A nanobody against a glyoxalase-like domain protein

The target was a glyoxalase-like domain protein from Alphaproteobacteria: METPKTPLVKTLMSKSFQCSAVYPTLAVPNVLDTCNWYVDHLGFTIRFVWGEPPTHGAVLLDKACVHFWQGEPQLGANWLYFDVNDLDVVYARATTSRVNITRAPETYPWGMREFNAVDLNGYNIRFGQHMGSDG

The starting binder was a 116-residue nanobody: QVQLVESGGGLVQPRGSLRLSCAASGFIVEDFYMSWYRQAPGKEREMVSTINPGDGRTNYSDSVKGRFTISRDNAKNTVYLHMNSLKPEDTAVYYCNAREGFFQPWGQGTQVTVSS

Co-folded model of the target and the binder:
Amino acid sequence: METPKTPLVKTLMSKSFQCSAVYPTLAVPNVLDTCNWYVDHLGFTIRFVWGEPPTHGAVLLDKACVHFWQGEPQLGANWLYFDVNDLDVVYARATTSRVNITRAPETYPWGMREFNAVDLNGYNIRFGQHMGSDG
Amino acid sequence: QVQLVESGGGLVQPRGSLRLSCAASGFIVEDFYMSWYRQAPGKEREMVSTINPGDGRTNYSDSVKGRFTISRDNAKNTVYLHMNSLKPEDTAVYYCNAREGFFQPWGQGTQVTVSS
């Protein structure tokens, strides 16, 4: 007979469904220009573009997928945070492409190396690397 | 540019068979939820069948289970609906649909008519 020593935290983590993805979706004035900017400046690939002229599109960086739909940008305190295994490679591409860097790469006492940028439309982007991670 | 083009519809006798095709371009069908929907005159559009991204798990509405089969040919970037034992109630415009998040493009549809 299995003993009921399971911690409450493990019990609360048990659920009957799986979540397969989240798709952040940003309003942008020009879908194709935005997709191309991410490809050209940050090394993303285009996942799809829909409409003539395009009203919806998506870009992909490995498993990270961001959607764009045509509309007025909703700027604010929102950020896209990308967790990467080699920040300096991403930073080198960004600087070569003259991306607007709002905070240069820095390694912090809590073990993260990060930099901040702003995309074509004014959305905030942060890339981060766990400096103690395997890799 | 994403496009979904259905074909293979037509007039068929009861208990007959048809194969519908959905040729896709501008995305990889293996990576998306691909579905067939149908809409009969005066009725709301209803789901017929879905094939999941990756592993290709299939799902069917109760009204078509055992009679229809959805399949995917990744080399041709095409999804099929194999329809057997057709009934007059299956008469509808059949639509191909892809889905990822808020992105849900539709094809133009292909008419299937099962004569009485």

Residues are numbered sequentially along each chain, not by an antibody scheme. The site comprised the target's strand residues T25, R47, F48, V49, W50, H56, C65, H67 and W69, with loop residues Y23, G51, E52 and P54. All structures and binding effects described here were predicted, not measured.

At the start, the binder's framework residue V2 made a backbone-to-backbone hydrogen bond with target V49 and lay against W50. In CDR1, D31 had a backbone hydrogen bond to target R47, and F32 rested on R47 and F48. CDR3 supplied E100, facing target Y23, R47 and H67; F102, on T25 and W69; F103, on F48, W50 and H56; and P105, on W50. Each variant was compared with the parent, meaning the best design up to that point. All swaps were in the binder.

D31N+F102Y ranked far worse than the starting design. No reliable bound arrangement emerged, so the fate of the old contacts was unknown. One swap removed a negative charge near target R47, and the other added a hydroxyl to the ring against T25 and W69. Either could have been responsible.

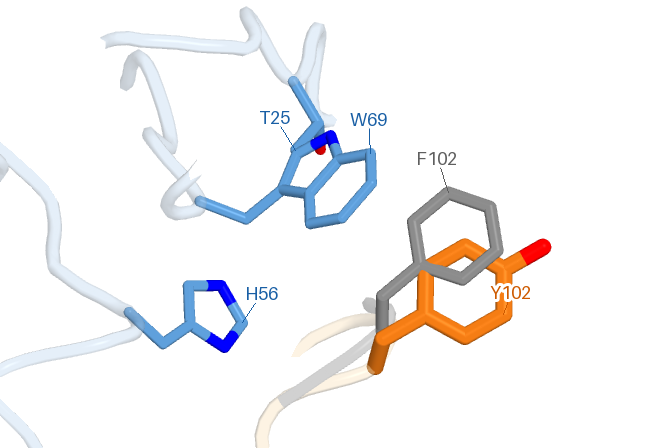
F102Y is shown with target T25, H56 and W69, with the old side chain in gray, the new one in orange and target residues in blue. Each close-up shows one of several predicted models, with close polar atoms joined by dashes; only those that persist from model to model count as bonds in the text.

D31E+Q104N was predicted to improve binding and became the parent. E31 kept the backbone hydrogen bond to target R47 and added a salt bridge, plausibly because glutamate reaches one carbon farther than aspartate. N104 grazed target W50, where Q104 had made no lasting contact. Binder E100 also gained a hydrogen bond to Y23, while F103 lost touch with H56. The salt bridge was an appealing explanation, but neither swap was tested alone.

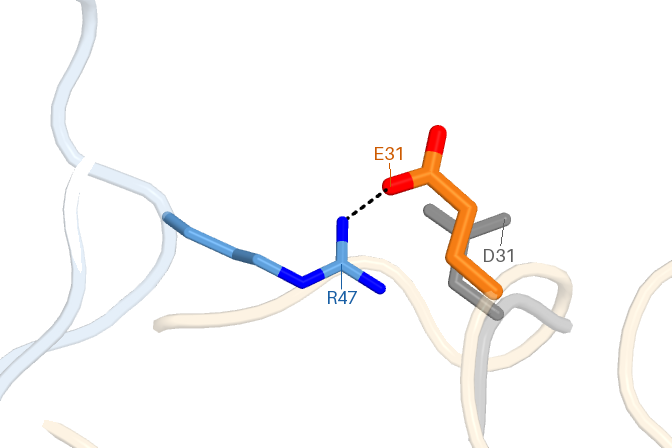
D31E is shown with target R47.

E31T+F102L+N104L ranked worse. Threonine still hydrogen-bonded to target R47 but, being neutral, could not keep the salt bridge. L102 occupied the same patch on T25 and W69, and L104 fell away from W50. Binder F103 regained H56, while E100 lost its bond to Y23. The weakened polar network may have mattered, though the three swaps could not be separated.

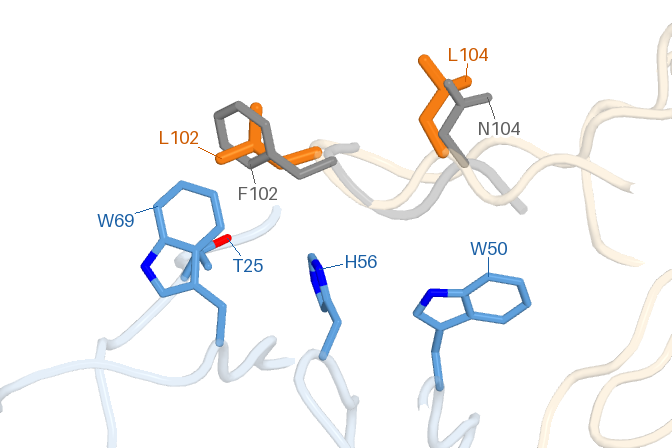
F102L and N104L are shown with target T25, W50, H56 and W69.

P105G on its own ranked better and was carried forward. Proline had sat against target W50, which glycine only brushed. In exchange, binder framework residue L4 came onto W50 and F103 recovered its contact with H56. Glycine has no side chain and allows backbone angles that proline forbids, so it may have let its neighbors settle more comfortably.

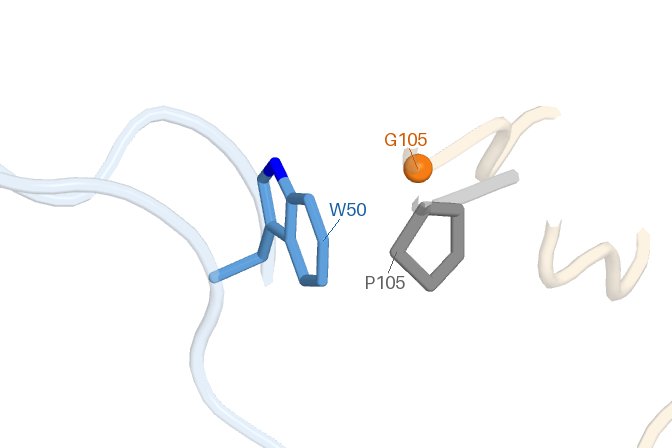
P105G is shown with target W50.

F27Y+E31D+G101R was predicted to impair binding severely, and the complex could not be modelled with confidence. In the parent, CDR1 residue F27 had rested on target W50, and G101 had skimmed Y23. Shortening E31 risked its salt bridge, while an arginine at 101 would have brought bulk and positive charge near target R47. These were only possible causes.

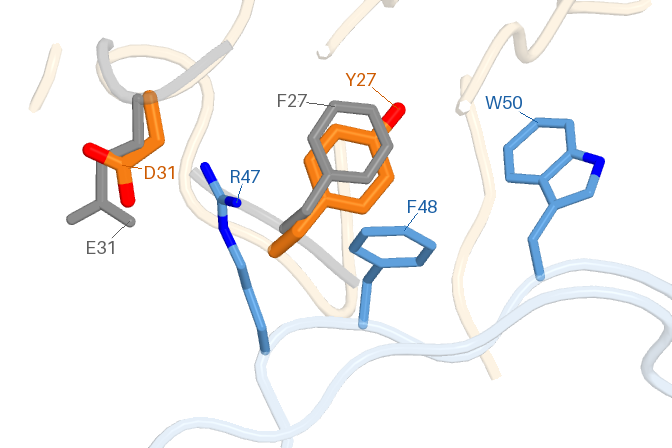
F27Y and E31D are shown with target R47, F48 and W50.

E31Q+E100N+G105I also ranked far worse, with no dependable placement on the target. It neutralized both glutamates that had formed salt bridges with target R47, and put a branched side chain beside W50. Amides can hydrogen-bond but cannot pair charges, which suggested an electrostatic cost, although the isoleucine could also have contributed.

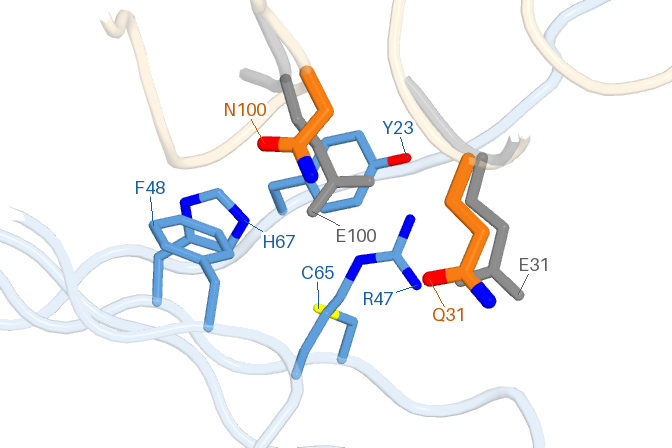
E100N and E31Q are shown with target Y23, R47, F48, C65 and H67, with the variant laid onto the earlier design's pose.

F102M left the ranking essentially unchanged, and the parent was retained. Methionine lay against target T25 and W69 just as phenylalanine had. This patch apparently did not require an aromatic ring, since a flexible nonpolar chain served about equally well.

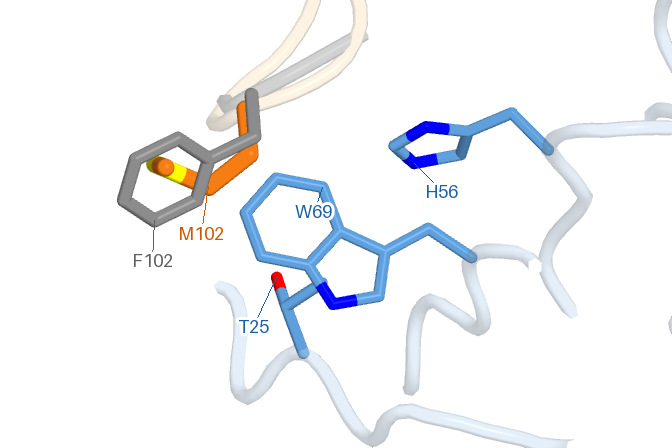
F102M is shown with target T25, H56 and W69.

With F32L+R57K+G105P, the ranking became far worse. Phenylalanine had covered target R47 and F48, but the smaller leucine made only glancing contact with R47. Position 57, in CDR2, had no stable target contact as either residue. Proline returned to target W50, and binder L4 left it. That swap undid an earlier gain, and losing the flat ring at 32 probably added to the cost.

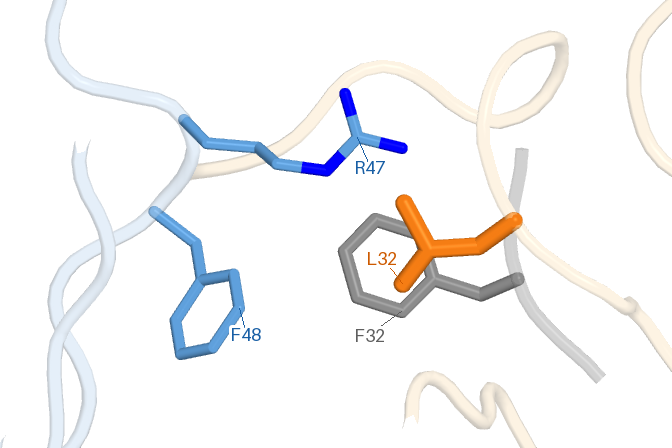
F32L is shown with target R47 and F48.

E100D+F102Y was predicted to impair binding greatly and yielded no trustworthy complex. E100 had been hydrogen-bonded to target Y23 and H67 while pairing with R47. Aspartate kept the charge but may have been too short to reach those partners. However, tyrosine at 102 had already appeared in another variant that could not be placed, so it was equally suspect.

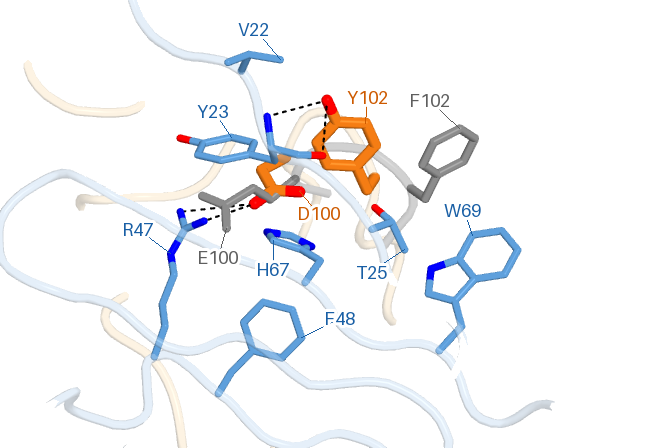
E100D and F102Y are shown with target V22, Y23, T25, R47, F48, H67 and W69.

F102M+F103W+N104S ranked better and became the parent. M102 stayed on target T25 and W69, and W103 met the same F48, W50 and H56 as phenylalanine had. S104 lightly touched W50, while binder L4 lost its contact there. Tryptophan's broader ring may have filled this aromatic patch more fully. Since F102M alone had made little difference, the gain probably involved 103 or 104, but no variant distinguished them.

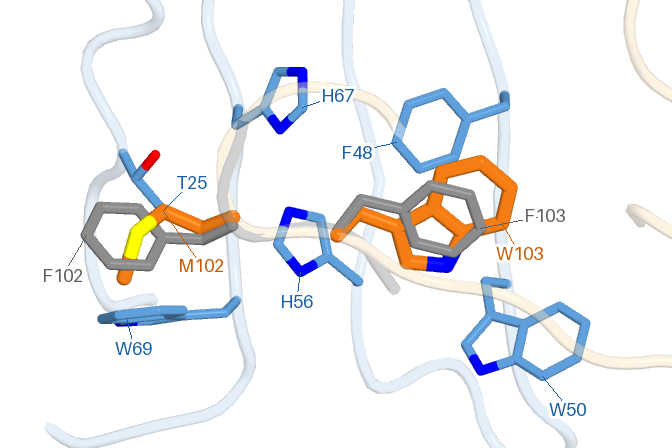
F103W and F102M are shown with target T25, F48, W50, H56, H67 and W69.

The single swap G105K was predicted to impair binding sharply. Glycine had lain at the edge of target W50, and with lysine there no convincing bound position was found. Lysine can interact favorably with a tryptophan ring, but here its bulk, its charge or the loss of glycine's backbone freedom seemed to outweigh any such benefit.

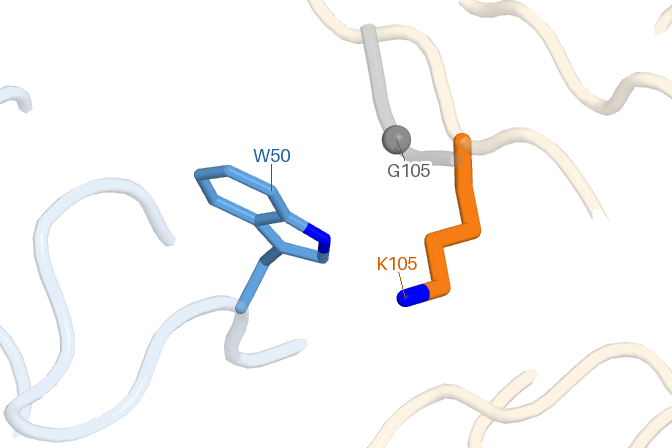
G105K is shown with target W50.

F27D ranked worse. In this parent F27 only brushed target R47 and F48, and aspartate made no persistent contact at all. Binder E100 also lost its hydrogen bond to Y23. An acid in the neighborhood of R47 was therefore not automatically useful. The phenylalanine may have helped to shape CDR1, a role its slight target contacts would not reveal.

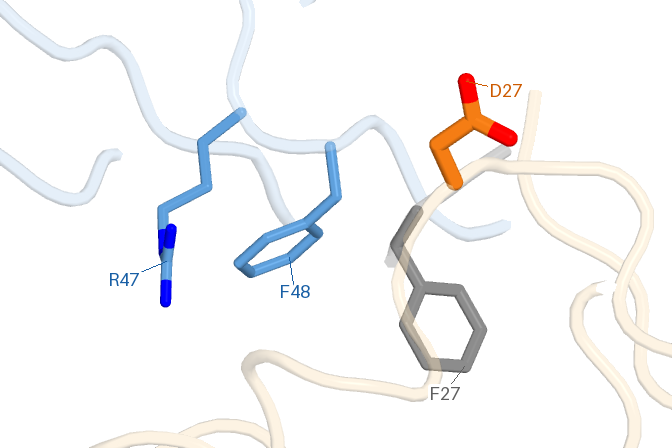
F27D is shown with target R47 and F48.

For E100Y+W103Q, the ranking was far worse and the binder's position was unresolved. Tyrosine replaced the carboxylate that had engaged target Y23, R47 and H67, while glutamine replaced the large ring against F48, W50 and H56. Each patch was offered very different chemistry, and either mismatch might have been enough.

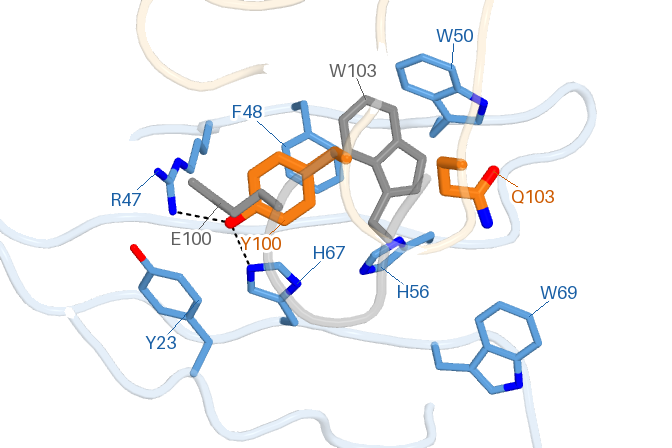
E100Y and W103Q are shown with target Y23, R47, F48, W50, H56, H67 and W69.

E100N by itself was predicted to impair binding heavily, again leaving no credible complex. Asparagine is both neutral and shorter than glutamate, so it could not form the salt bridge to target R47 and might not have reached Y23 and H67. This isolated position 100 as critical, without separating charge from length. Together with the aspartate and tyrosine variants, it suggested that both might matter.

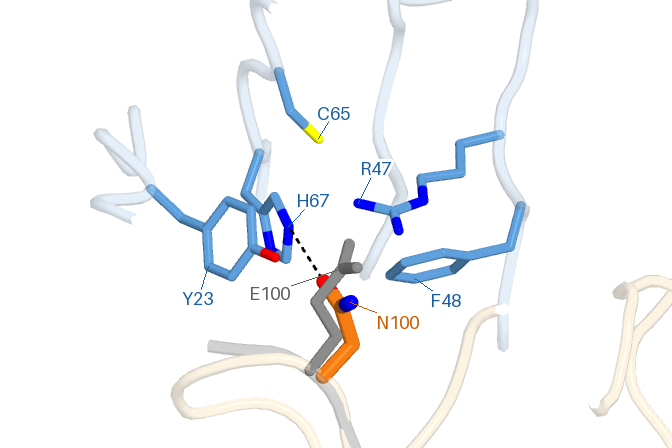
E100N is shown with target Y23, R47, F48, C65 and H67.

F27N+G101E+G105Y ranked far worse. The binder shifted on the target, and N27 lost the light contacts of F27. E101 lay against target Y23 and formed a salt bridge with R47, while Y105 rested on W50. Binder L4, E100 and M102 gained contacts with W50, F48 and H67, respectively. But E31 lost both its interactions with R47, and F32 came off that arginine too. The new contacts apparently did not compensate for dislodging CDR1.

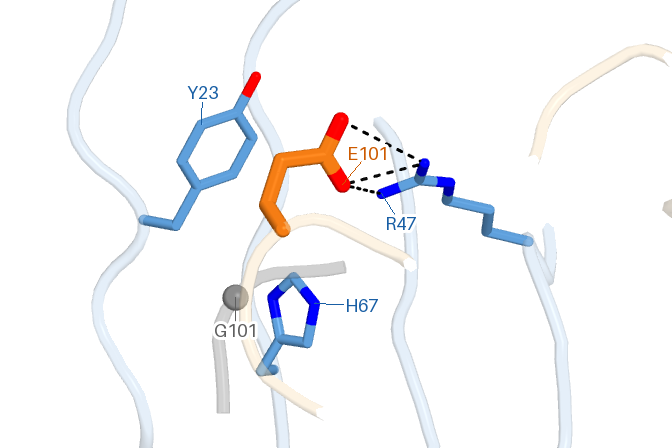
G101E is shown with target Y23, R47 and H67.

W103Y+G105M was predicted to impair binding by a wide margin. Y103 left target F48 and W50, kept H56, and moved onto T25, H67 and W69, while M105 took up the vacated surface. Binder M102 lost W69, and E100 gained contact with F48 but lost its bond to Y23. Methionine may have crowded the ring out, or tyrosine may have preferred another position.

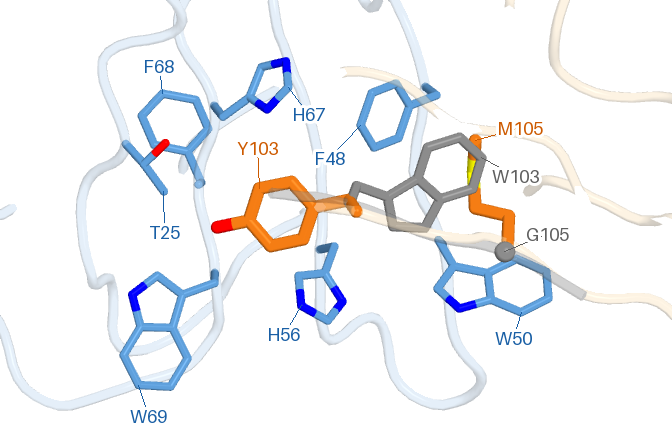
W103Y and G105M are shown with target T25, F48, W50, H56, H67, F68 and W69.

F32Y+G105A ranked far worse. Y32 remained on target R47 and F48 and added a hydrogen bond to R47, while A105 made fuller contact with W50 than glycine had. These contacts did not explain the result. A hydroxyl can be costly to bury, and even alanine restricts a glycine's backbone, but neither effect was isolated.

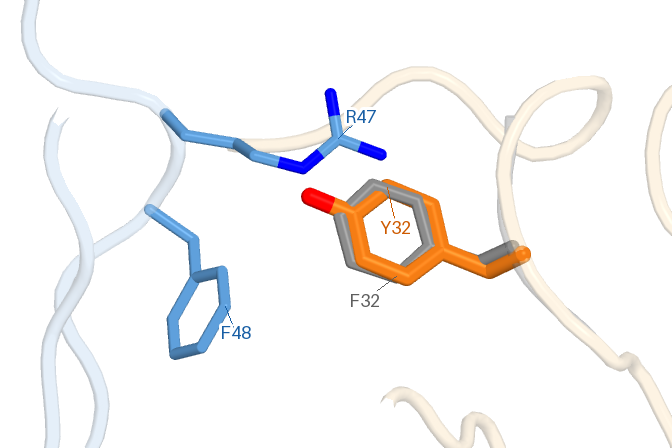
F32Y is shown with target R47 and F48.

The best design overall was the parent established by F102M+F103W+N104S. Relative to the start, it carried D31E+F102M+F103W+Q104S+P105G and ranked far better, although its predicted interface was only moderately confident.

Its sequence was: QVQLVESGGGLVQPRGSLRLSCAASGFIVEEFYMSWYRQAPGKEREMVSTINPGDGRTNYSDSVKGRFTISRDNAKNTVYLHMNSLKPEDTAVYYCNAREGMWSGWGQGTQVTVSS

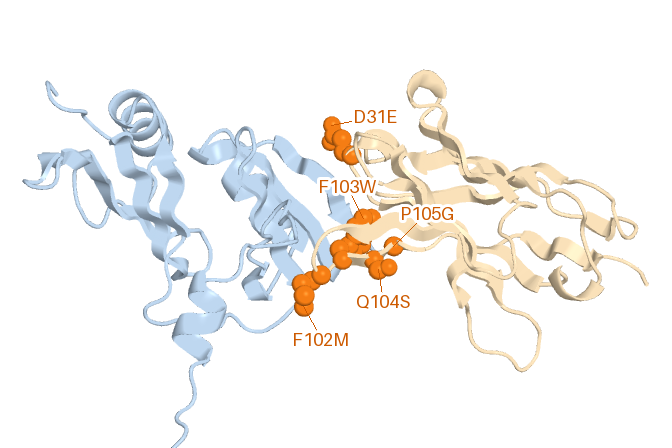
The whole final complex is shown with the target in pale blue, the binder in pale orange and the side chains that differ from the start as orange spheres.

For this target, the predictions favored a binder that surrounded R47 and covered the neighboring aromatic surface. Glutamate at binder position 100 had the strongest support, pairing with target R47 and hydrogen-bonding to Y23 and H67. A second glutamate at 31 and phenylalanine at 32 completed that grip, though the evidence for them came from combined swaps. Binder V2 held the target's V49 backbone and lay against F48 and W50, but was never varied.

The modelled interface also favored a large aromatic, preferably tryptophan, at binder position 103 against target F48, W50 and H56, and a nonpolar methionine or phenylalanine at 102 against T25 and W69. Glycine was preferred at 105 and phenylalanine was worth keeping at 27, while serine at 104 was only a peripheral contact. The predictions argued against neutralizing or shortening E100, adding a side chain at 105 or making 27 acidic, and less certainly against tyrosine at 102 or new contacts that came at the expense of CDR1's hold on R47.